Reshaping a minibinder against ribosomal protein bS20

The surface covered by this binder ran along the first helix of the target, from small and hydrophobic side chains near the N-terminus to a stretch rich in arginine and lysine, and continued onto a loop and the start of a later helix. The target was small ribosomal subunit protein bS20 from Cyanothece sp., and the binder was a three-helix minibinder of 93 residues.

Target sequence: MANIKSAIKRVEITERNRLHNKSYKSAVKTLTKKYFDAVAAYSASPSNDALQAAQTSLSAAFSKIDKAVKRGVIHRNNGARKKARLARALNRHLANAAS

Starting binder sequence: GDAEFQAEVKRQIPKMAQTLTDVQATVRALAVAKKNGTPAEIQALLDRLADLINTHVDLQEYLSKYASDDDDKIVKSLWDSFLDAVKEFQALQ

Predicted starting complex, target first:
Amino acid sequence: MANIKSAIKRVEITERNRLHNKSYKSAVKTLTKKYFDAVAAYSASPSNDALQAAQTSLSAAFSKIDKAVKRGVIHRNNGARKKARLARALNRHLANAAS
Amino acid sequence: GDAEFQAEVKRQIPKMAQTLTDVQATVRALAVAKKNGTPAEIQALLDRLADLINTHVDLQEYLSKYASDDDDKIVKSLWDSFLDAVKEFQALQ
Repeated sequence: MANIKSAIKRVEITERNRLHNKSYKSAVKTLTKKYFDAVAAYSASPSNDALQAAQTSLSAAFSKIDKAVKRGVIHRNNGARKKARLARALNRHLANAAS
Repeated sequence: GDAEFQAEVKRQIPKMAQTLTDVQATVRALAVAKKNGTPAEIQALLDRLADLINTHVDLQEYLSKYASDDDDKIVKSLWDSFLDAVKEFQALQ
């Protein structure tokens, strides 16, 4: 049976951890948006430079997702889902270009 | 796999919402019991509140890691309301 004082301490610790984790979640969201913008730019005006920008943005987003998973901010299955969504967006355009 | 985790998130969000409702009701009952209740009734409500708080915190910790971005917005809203209820309880002390 937990007591009320220990339960309140858990609330405080959990809120502190949530605020700390917020920066990781915000960074993942920002890098994901940057990546989708780069994919859209590549799709609209294909070039080696635009492709490289999209690939660089993908790597940055993957790195931040992996760090969020390592830090316990998100579960590895959540991280894998996020990475799969990013990869599918670019792969659609690479498959078309390879033909 | 991940579909199973997302299905579990969908099942657990209503439980988090119900737990919040029970927290709010228990805090209100404590406010009444401080005026009209026995020490035993007050202690029973405190014990219930502690169990509900621990359940709500467990749900927050699980859901914040597994939820999609859309479901995480719901979880955040439930957590913010829960923090308000905790503040109401602390004002009774």

Every complex described here was modeled, and every binding outcome is a prediction rather than a measurement. Each mutant carried one substitution in the binder and was compared with the best design so far.

The first mutant was Val57Phe, in the binder's second helix, where valine rested against the target's Arg10, Val11 and Thr14. It was predicted to bind far worse. Phenylalanine kept Arg10 and Thr14 but lost Val11, and the binder's Glu61 lost its salt bridge to Arg10 and hydrogen bond to Thr14. New polar contacts from the third helix did not compensate. The ring was probably too large to fit between the helices.

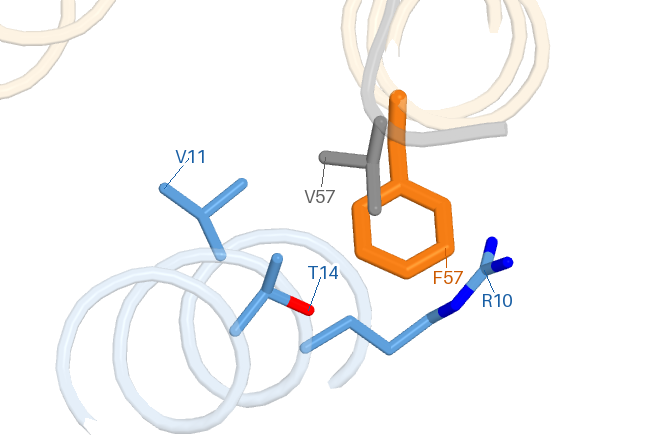
Val57Phe beside Arg10, Val11 and Thr14, with the old side chain in gray, the new one in orange and the target's residues in blue. Here and below, any dashes link polar atoms that lie close in one sampled model; the discussion ignores those that don't recur across predictions.

Ala50Val enlarged a second-helix residue that lay against the target's Asn3 and Ile4. Predicted binding was about the same. Valine touched those same residues, suggesting there was room for extra methyl groups but little to gain from them.

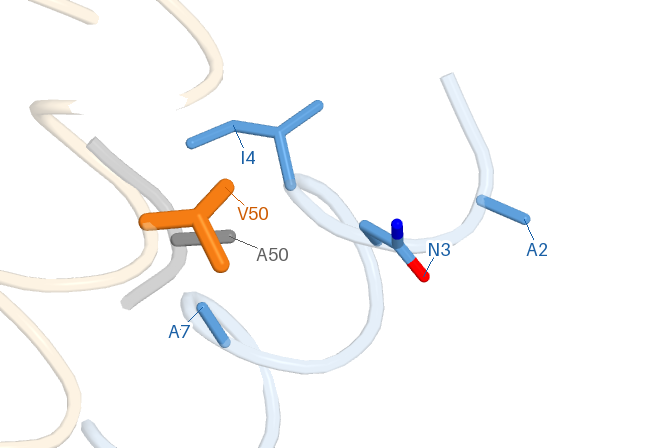
Ala50Val with the target's Ala2, Asn3, Ile4 and Ala7.

Ser68Asp changed the loop between the binder's second and third helices, where serine only grazed the target's Arg81. This mutant was predicted to bind better and became the best design so far. Aspartate also just brushed Arg81 and formed no salt bridge, so the contacts did not explain the gain.

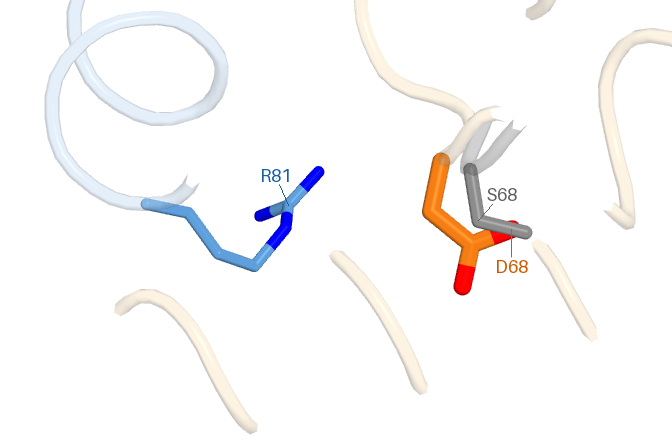
Ser68Asp with the target's Arg81.

With Asp68 in place, Gln60Trp replaced a second-helix glutamine that had faint contact with the target's Thr14 and Arg18. The prediction was for worse binding. Tryptophan settled against Arg18, but the binder's Trp79 lost its own contact with that arginine, while Val57 lost Val11 and Glu61 lost its hydrogen bond to Thr14. A bulky newcomer seemed to have displaced neighbors that already fitted.

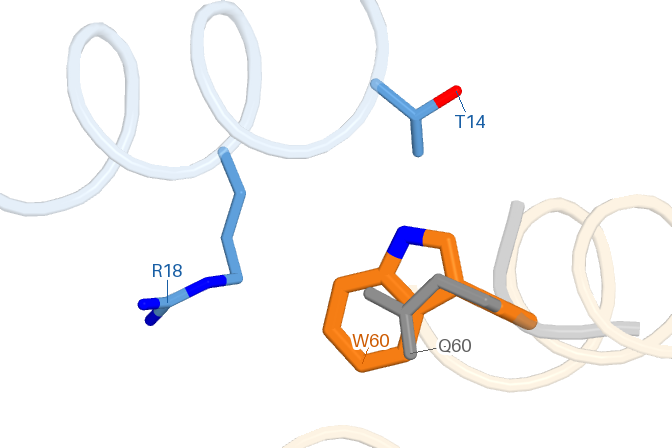
Gln60Trp with the target's Thr14 and Arg18.

Ala50Val came up again, now in the design carrying Asp68, with the alanine still against the target's Asn3 and Ile4. Predicted binding was essentially unchanged. As before, valine kept the same partners and found no new ones.

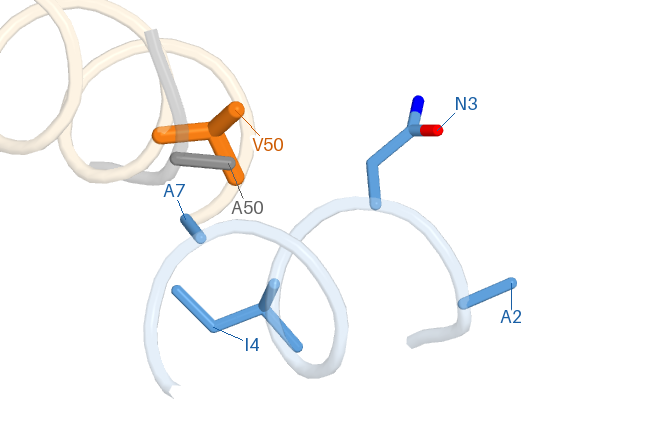
Ala50Val in the Asp68 design, with the target's Ala2, Asn3, Ile4 and Ala7.

Asp68Asn swapped the loop aspartate, in light contact with the target's Arg81, for a neutral amide of similar shape. The mutant was predicted to bind worse, and Asp68 stayed. Asparagine made no lasting contact with the target. Losing even a slight touch on Arg81 may have mattered, though that is thin evidence for a cause.

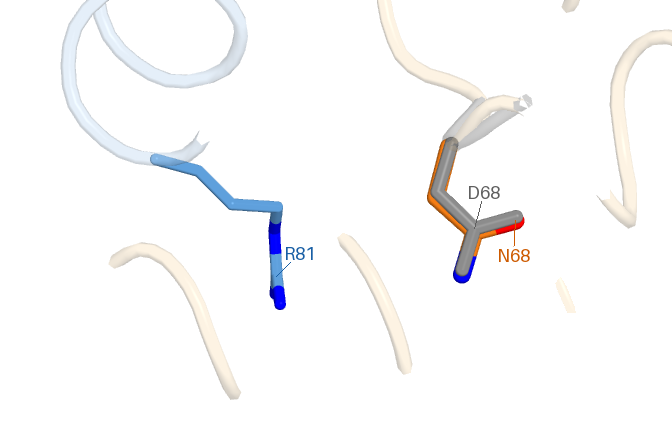
Asp68Asn with the target's Arg81.

Ile53Val trimmed a second-helix side chain that sat on the target's Ala7. It was predicted to bind about as well as the best design so far. Valine still reached Ala7, so the extra carbon of isoleucine appeared dispensable.

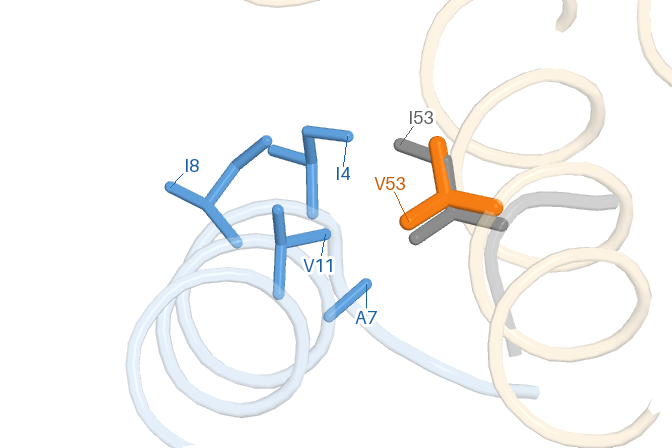
Ile53Val with the target's Ile4, Ala7, Ile8 and Val11.

Tyr66Ser removed an aromatic ring at the end of the binder's second helix. The tyrosine had leaned on the target's His75 and hydrogen bonded to it, and also made a backbone hydrogen bond with Arg81. The mutant was predicted to bind better and was carried forward. Ser66 made a backbone hydrogen bond with the target's Asn78, and the binder's Phe5 came into contact with His75. The smaller residue may have let the first helix settle against the target's loop.

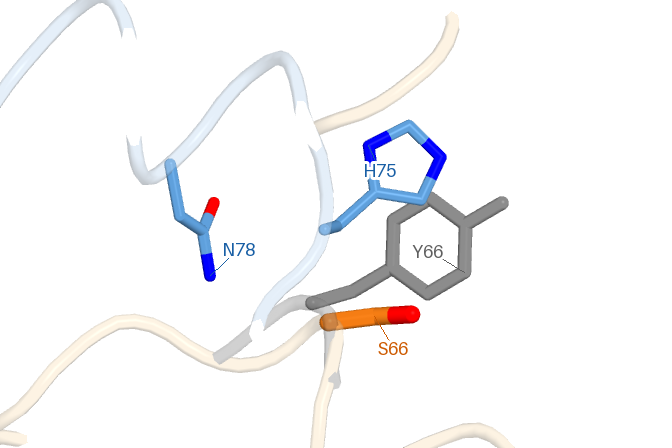
Tyr66Ser with the target's His75 and Asn78.

In the design with Ser66 and Asp68, Val57Ala shrank the valine lying against the target's Arg10, Val11 and Thr14. Predicted binding hardly moved, and valine was kept. Alanine touched only Arg10, while the binder's Asn54 shifted its hydrogen bonding with that arginine and Ser64 gained a hydrogen bond to the target's Lys25. Taken with the phenylalanine result, this suggested a site that tolerated spare room much more readily than crowding.

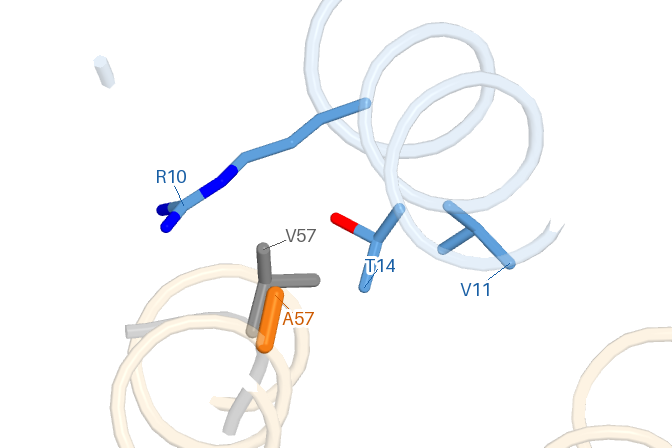
Val57Ala with the target's Arg10, Val11 and Thr14.

Asp68Leu put a hydrophobic side chain in the binder's loop, where aspartate now skimmed the target's Asn78. The mutant was predicted to bind about equally well. Leucine lightly touched Asn78 and Arg81, and the binder's Gln6 lost contact with Arg81. Negative charge alone therefore could not account for position 68, since asparagine had fared worse and the equally uncharged leucine had not. The two were tested in different backgrounds, and the contacts left the matter unresolved.

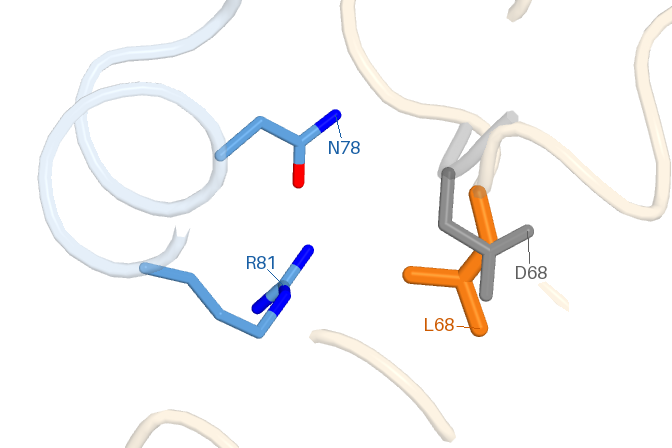
Asp68Leu with the target's Asn78 and Arg81.

Asp51Tyr replaced a second-helix aspartate that rested against the target's Met1. Predicted binding showed no real change. Tyrosine found no consistent partner, which implied that this contact at the tip of the target's chain contributed little.

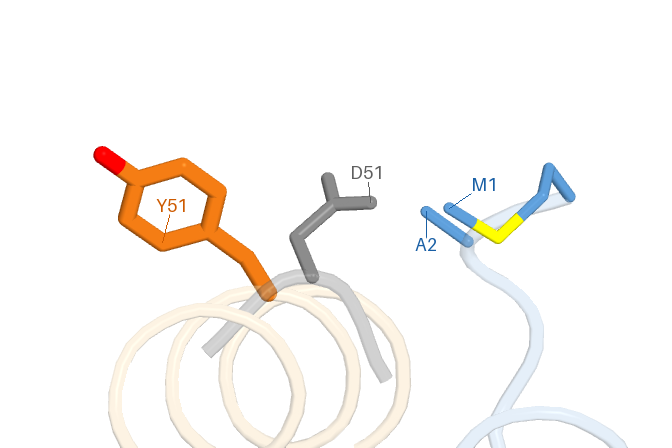
Asp51Tyr with the target's Met1 and Ala2.

Asp69Thr altered the start of the binder's third helix, where aspartate formed a salt bridge with the target's Lys82. This one was predicted to bind worse. Threonine did not engage the target, and a new contact far away, between the binder's Asp47 and the target's Met1, did not make up for it. The likely cause was the lost charge pair, which a short neutral side chain could not replace.

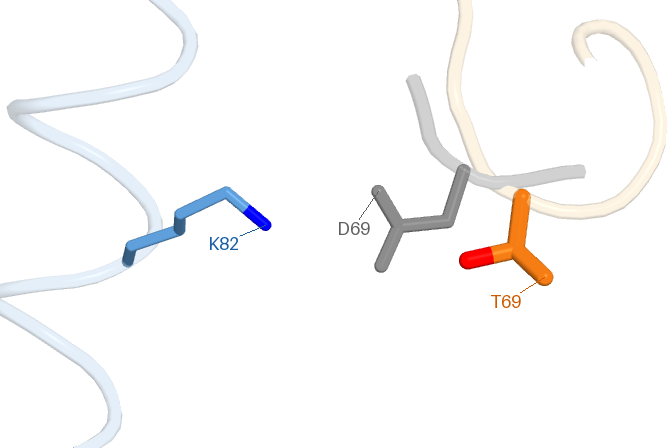
Asp69Thr with the target's Lys82.

Lys76Asp reversed a charge in the binder's third helix, at a lysine that came just within reach of the target's Arg18. Binding was predicted to be better, and the mutant became the best design so far. Asp76 formed a salt bridge with Arg18, as did the binder's Asp80, although Lys65 lost a backbone hydrogen bond with the target's Asn78. The gain could have come from the new attraction, from removing a positive charge beside an arginine, or from both.

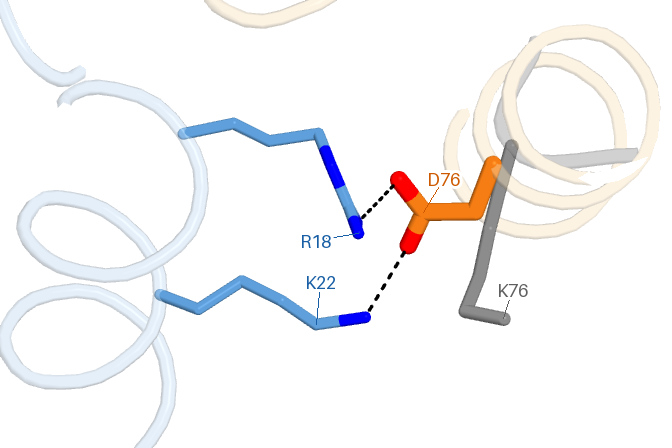
Lys76Asp with the target's Arg18 and Lys22.

With Asp76 retained, Trp79Phe reduced a third-helix aromatic residue that covered the target's Val11, Thr14, Glu15 and Arg18 and hydrogen bonded to Glu15. The prediction was for much the same binding. Phenylalanine gave up Val11 and the hydrogen bond but stayed against the rest. A smaller ring was apparently enough here.

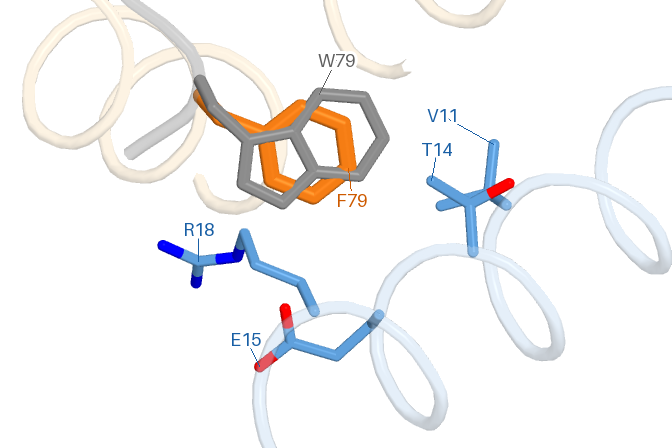
Trp79Phe with the target's Val11, Thr14, Glu15 and Arg18.

Ser66Tyr restored the binder's original residue, in place of the serine that had a backbone hydrogen bond with the target's Asn78. It was predicted to bind worse, so serine remained. Tyrosine regained its hold on His75, and the binder's Lys65 recovered its bond with Asn78. However, the binder's Phe5 lost His75, Asp2 lost its hydrogen bond to Asn77, and Lys65 lost Ile74. The reversal supported the idea that tyrosine made its own contacts at the expense of those around it.

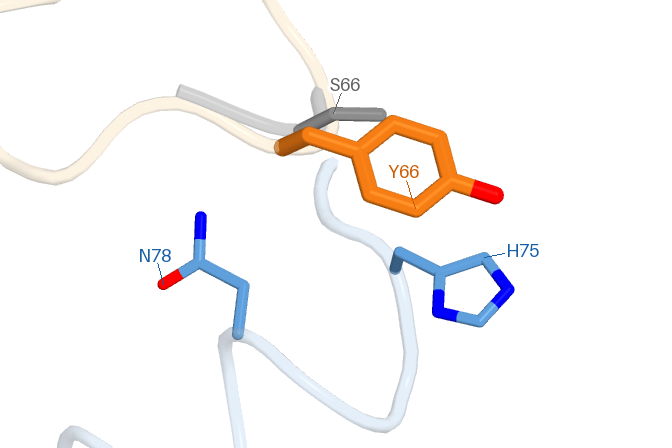
Ser66Tyr with the target's His75 and Asn78.

Asp58Gly removed a second-helix side chain that formed a salt bridge with the target's Arg10. Predicted binding stayed about level. Glycine had only marginal contact with the arginine, but the binder's Glu61 and Asn54 still engaged it, which may have made this salt bridge redundant.

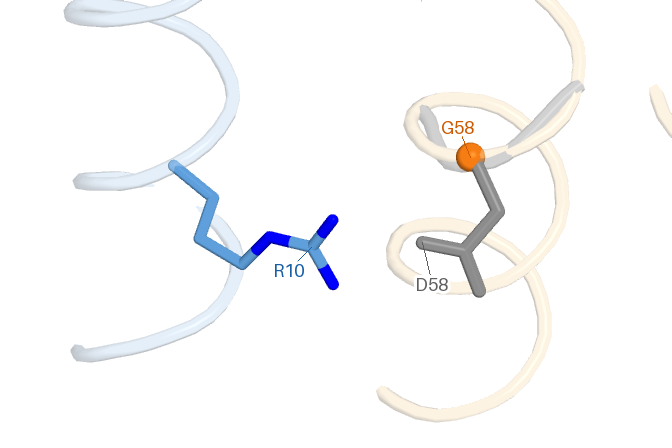
Asp58Gly with the target's Arg10.

Gln43Asn shortened a residue early in the binder's second helix that had no stable contact with the target. The mutant was predicted to bind no better and no worse. Asparagine just reached the target's Met1, as might be expected of a conservative change at the rim of the interface.

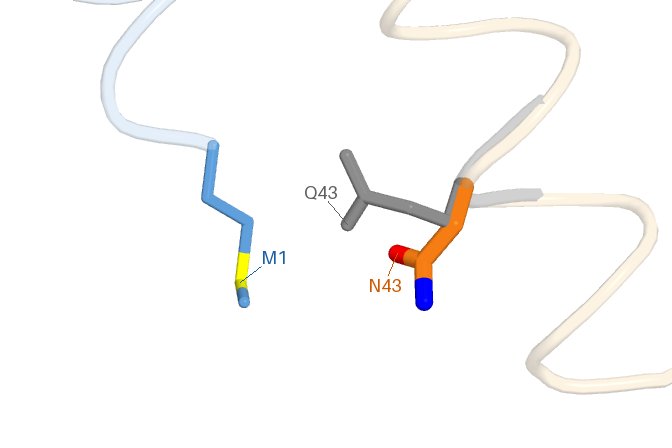
Gln43Asn with the target's Met1.

Phe82His placed a smaller, more polar ring in the binder's third helix, where phenylalanine pressed against the target's Val11. Predicted binding was similar. Histidine scarcely met Val11, but the binder's Val57 and Trp79 still covered it and perhaps cushioned the loss.

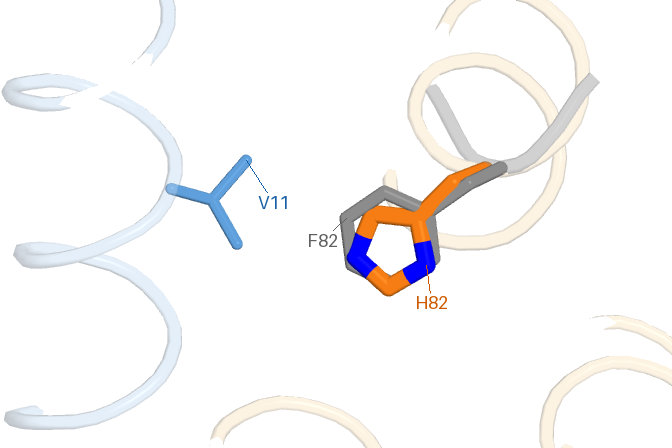
Phe82His with the target's Val11.

Asp76Ser took away the third-helix carboxylate that paired with the target's Arg18. This mutant was predicted to bind about the same, and aspartate was kept. Serine only brushed Arg18, while the binder's Asp80 held on to its salt bridge. The earlier gain at position 76 therefore probably owed more to removing lysine than to the salt bridge made by Asp76 itself.

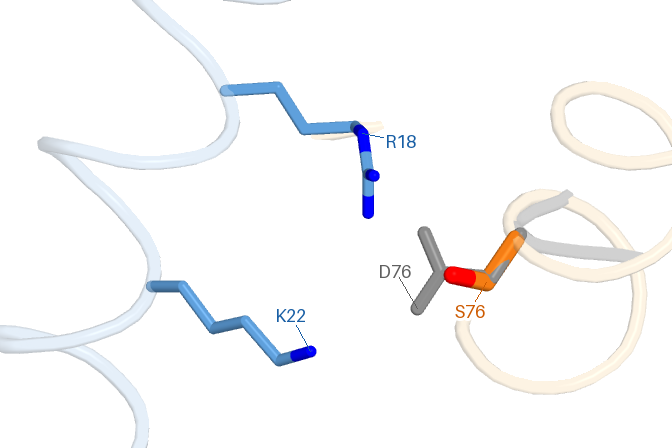
Asp76Ser with the target's Arg18 and Lys22.

The best design overall combined Tyr66Ser, Ser68Asp and Lys76Asp. It was predicted to bind far better than the starting design, and its interface was modeled with confidence.

Final binder sequence: GDAEFQAEVKRQIPKMAQTLTDVQATVRALAVAKKNGTPAEIQALLDRLADLINTHVDLQEYLSKSADDDDDKIVDSLWDSFLDAVKEFQALQ

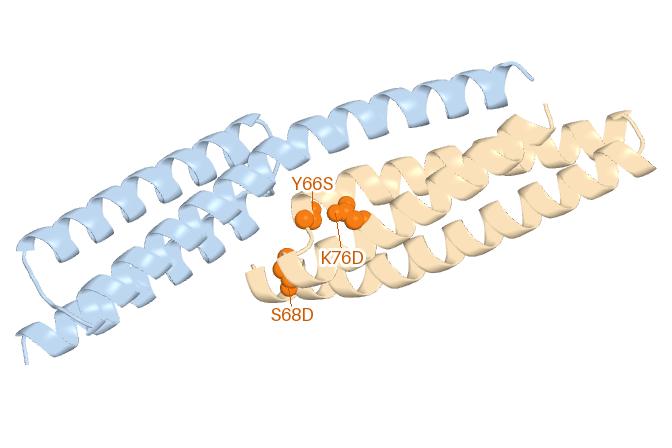
The whole final complex, with the target in pale blue, the binder in pale orange and the side chains that differ from the start as orange spheres.

Against the target's first helix, the predictions favored a close hydrophobic fit without crowding. The binder's Leu49, Ala50, Ile53 and Phe89 covered the target's Ile4, Ala7 and Ile8, while Val57, Trp79, Phe82 and Leu83 covered the stretch from Arg10 to Arg18. Modest changes at 50, 53 and 82 were tolerated, and either tryptophan or phenylalanine served at 79. Position 57 called for a small side chain such as valine or alanine. Large aromatic rings at 57 and 60 were the substitutions to avoid, and both cost Glu61 its hydrogen bond to the target's Thr14.

Around the target's basic residues, the predictions favored acidic partners, though unequally. The binder's Asp69, paired with the target's Lys82, had the clearest support. Position 76, facing Arg18, did well with aspartate or serine and less well with lysine. Asp58 was expendable with Glu61 still on the target's Arg10, while the salt bridges from Asp2 to Arg81 and Asp72 to Lys25 went untested.

Near the target's His75 and Asn78, the predictions favored a small serine over tyrosine at binder position 66, apparently leaving room for Phe5 and Lys65 to meet the target's loop. At 68 they favored aspartate over serine or asparagine, with leucine doing about as well as aspartate, for reasons the contacts did not reveal.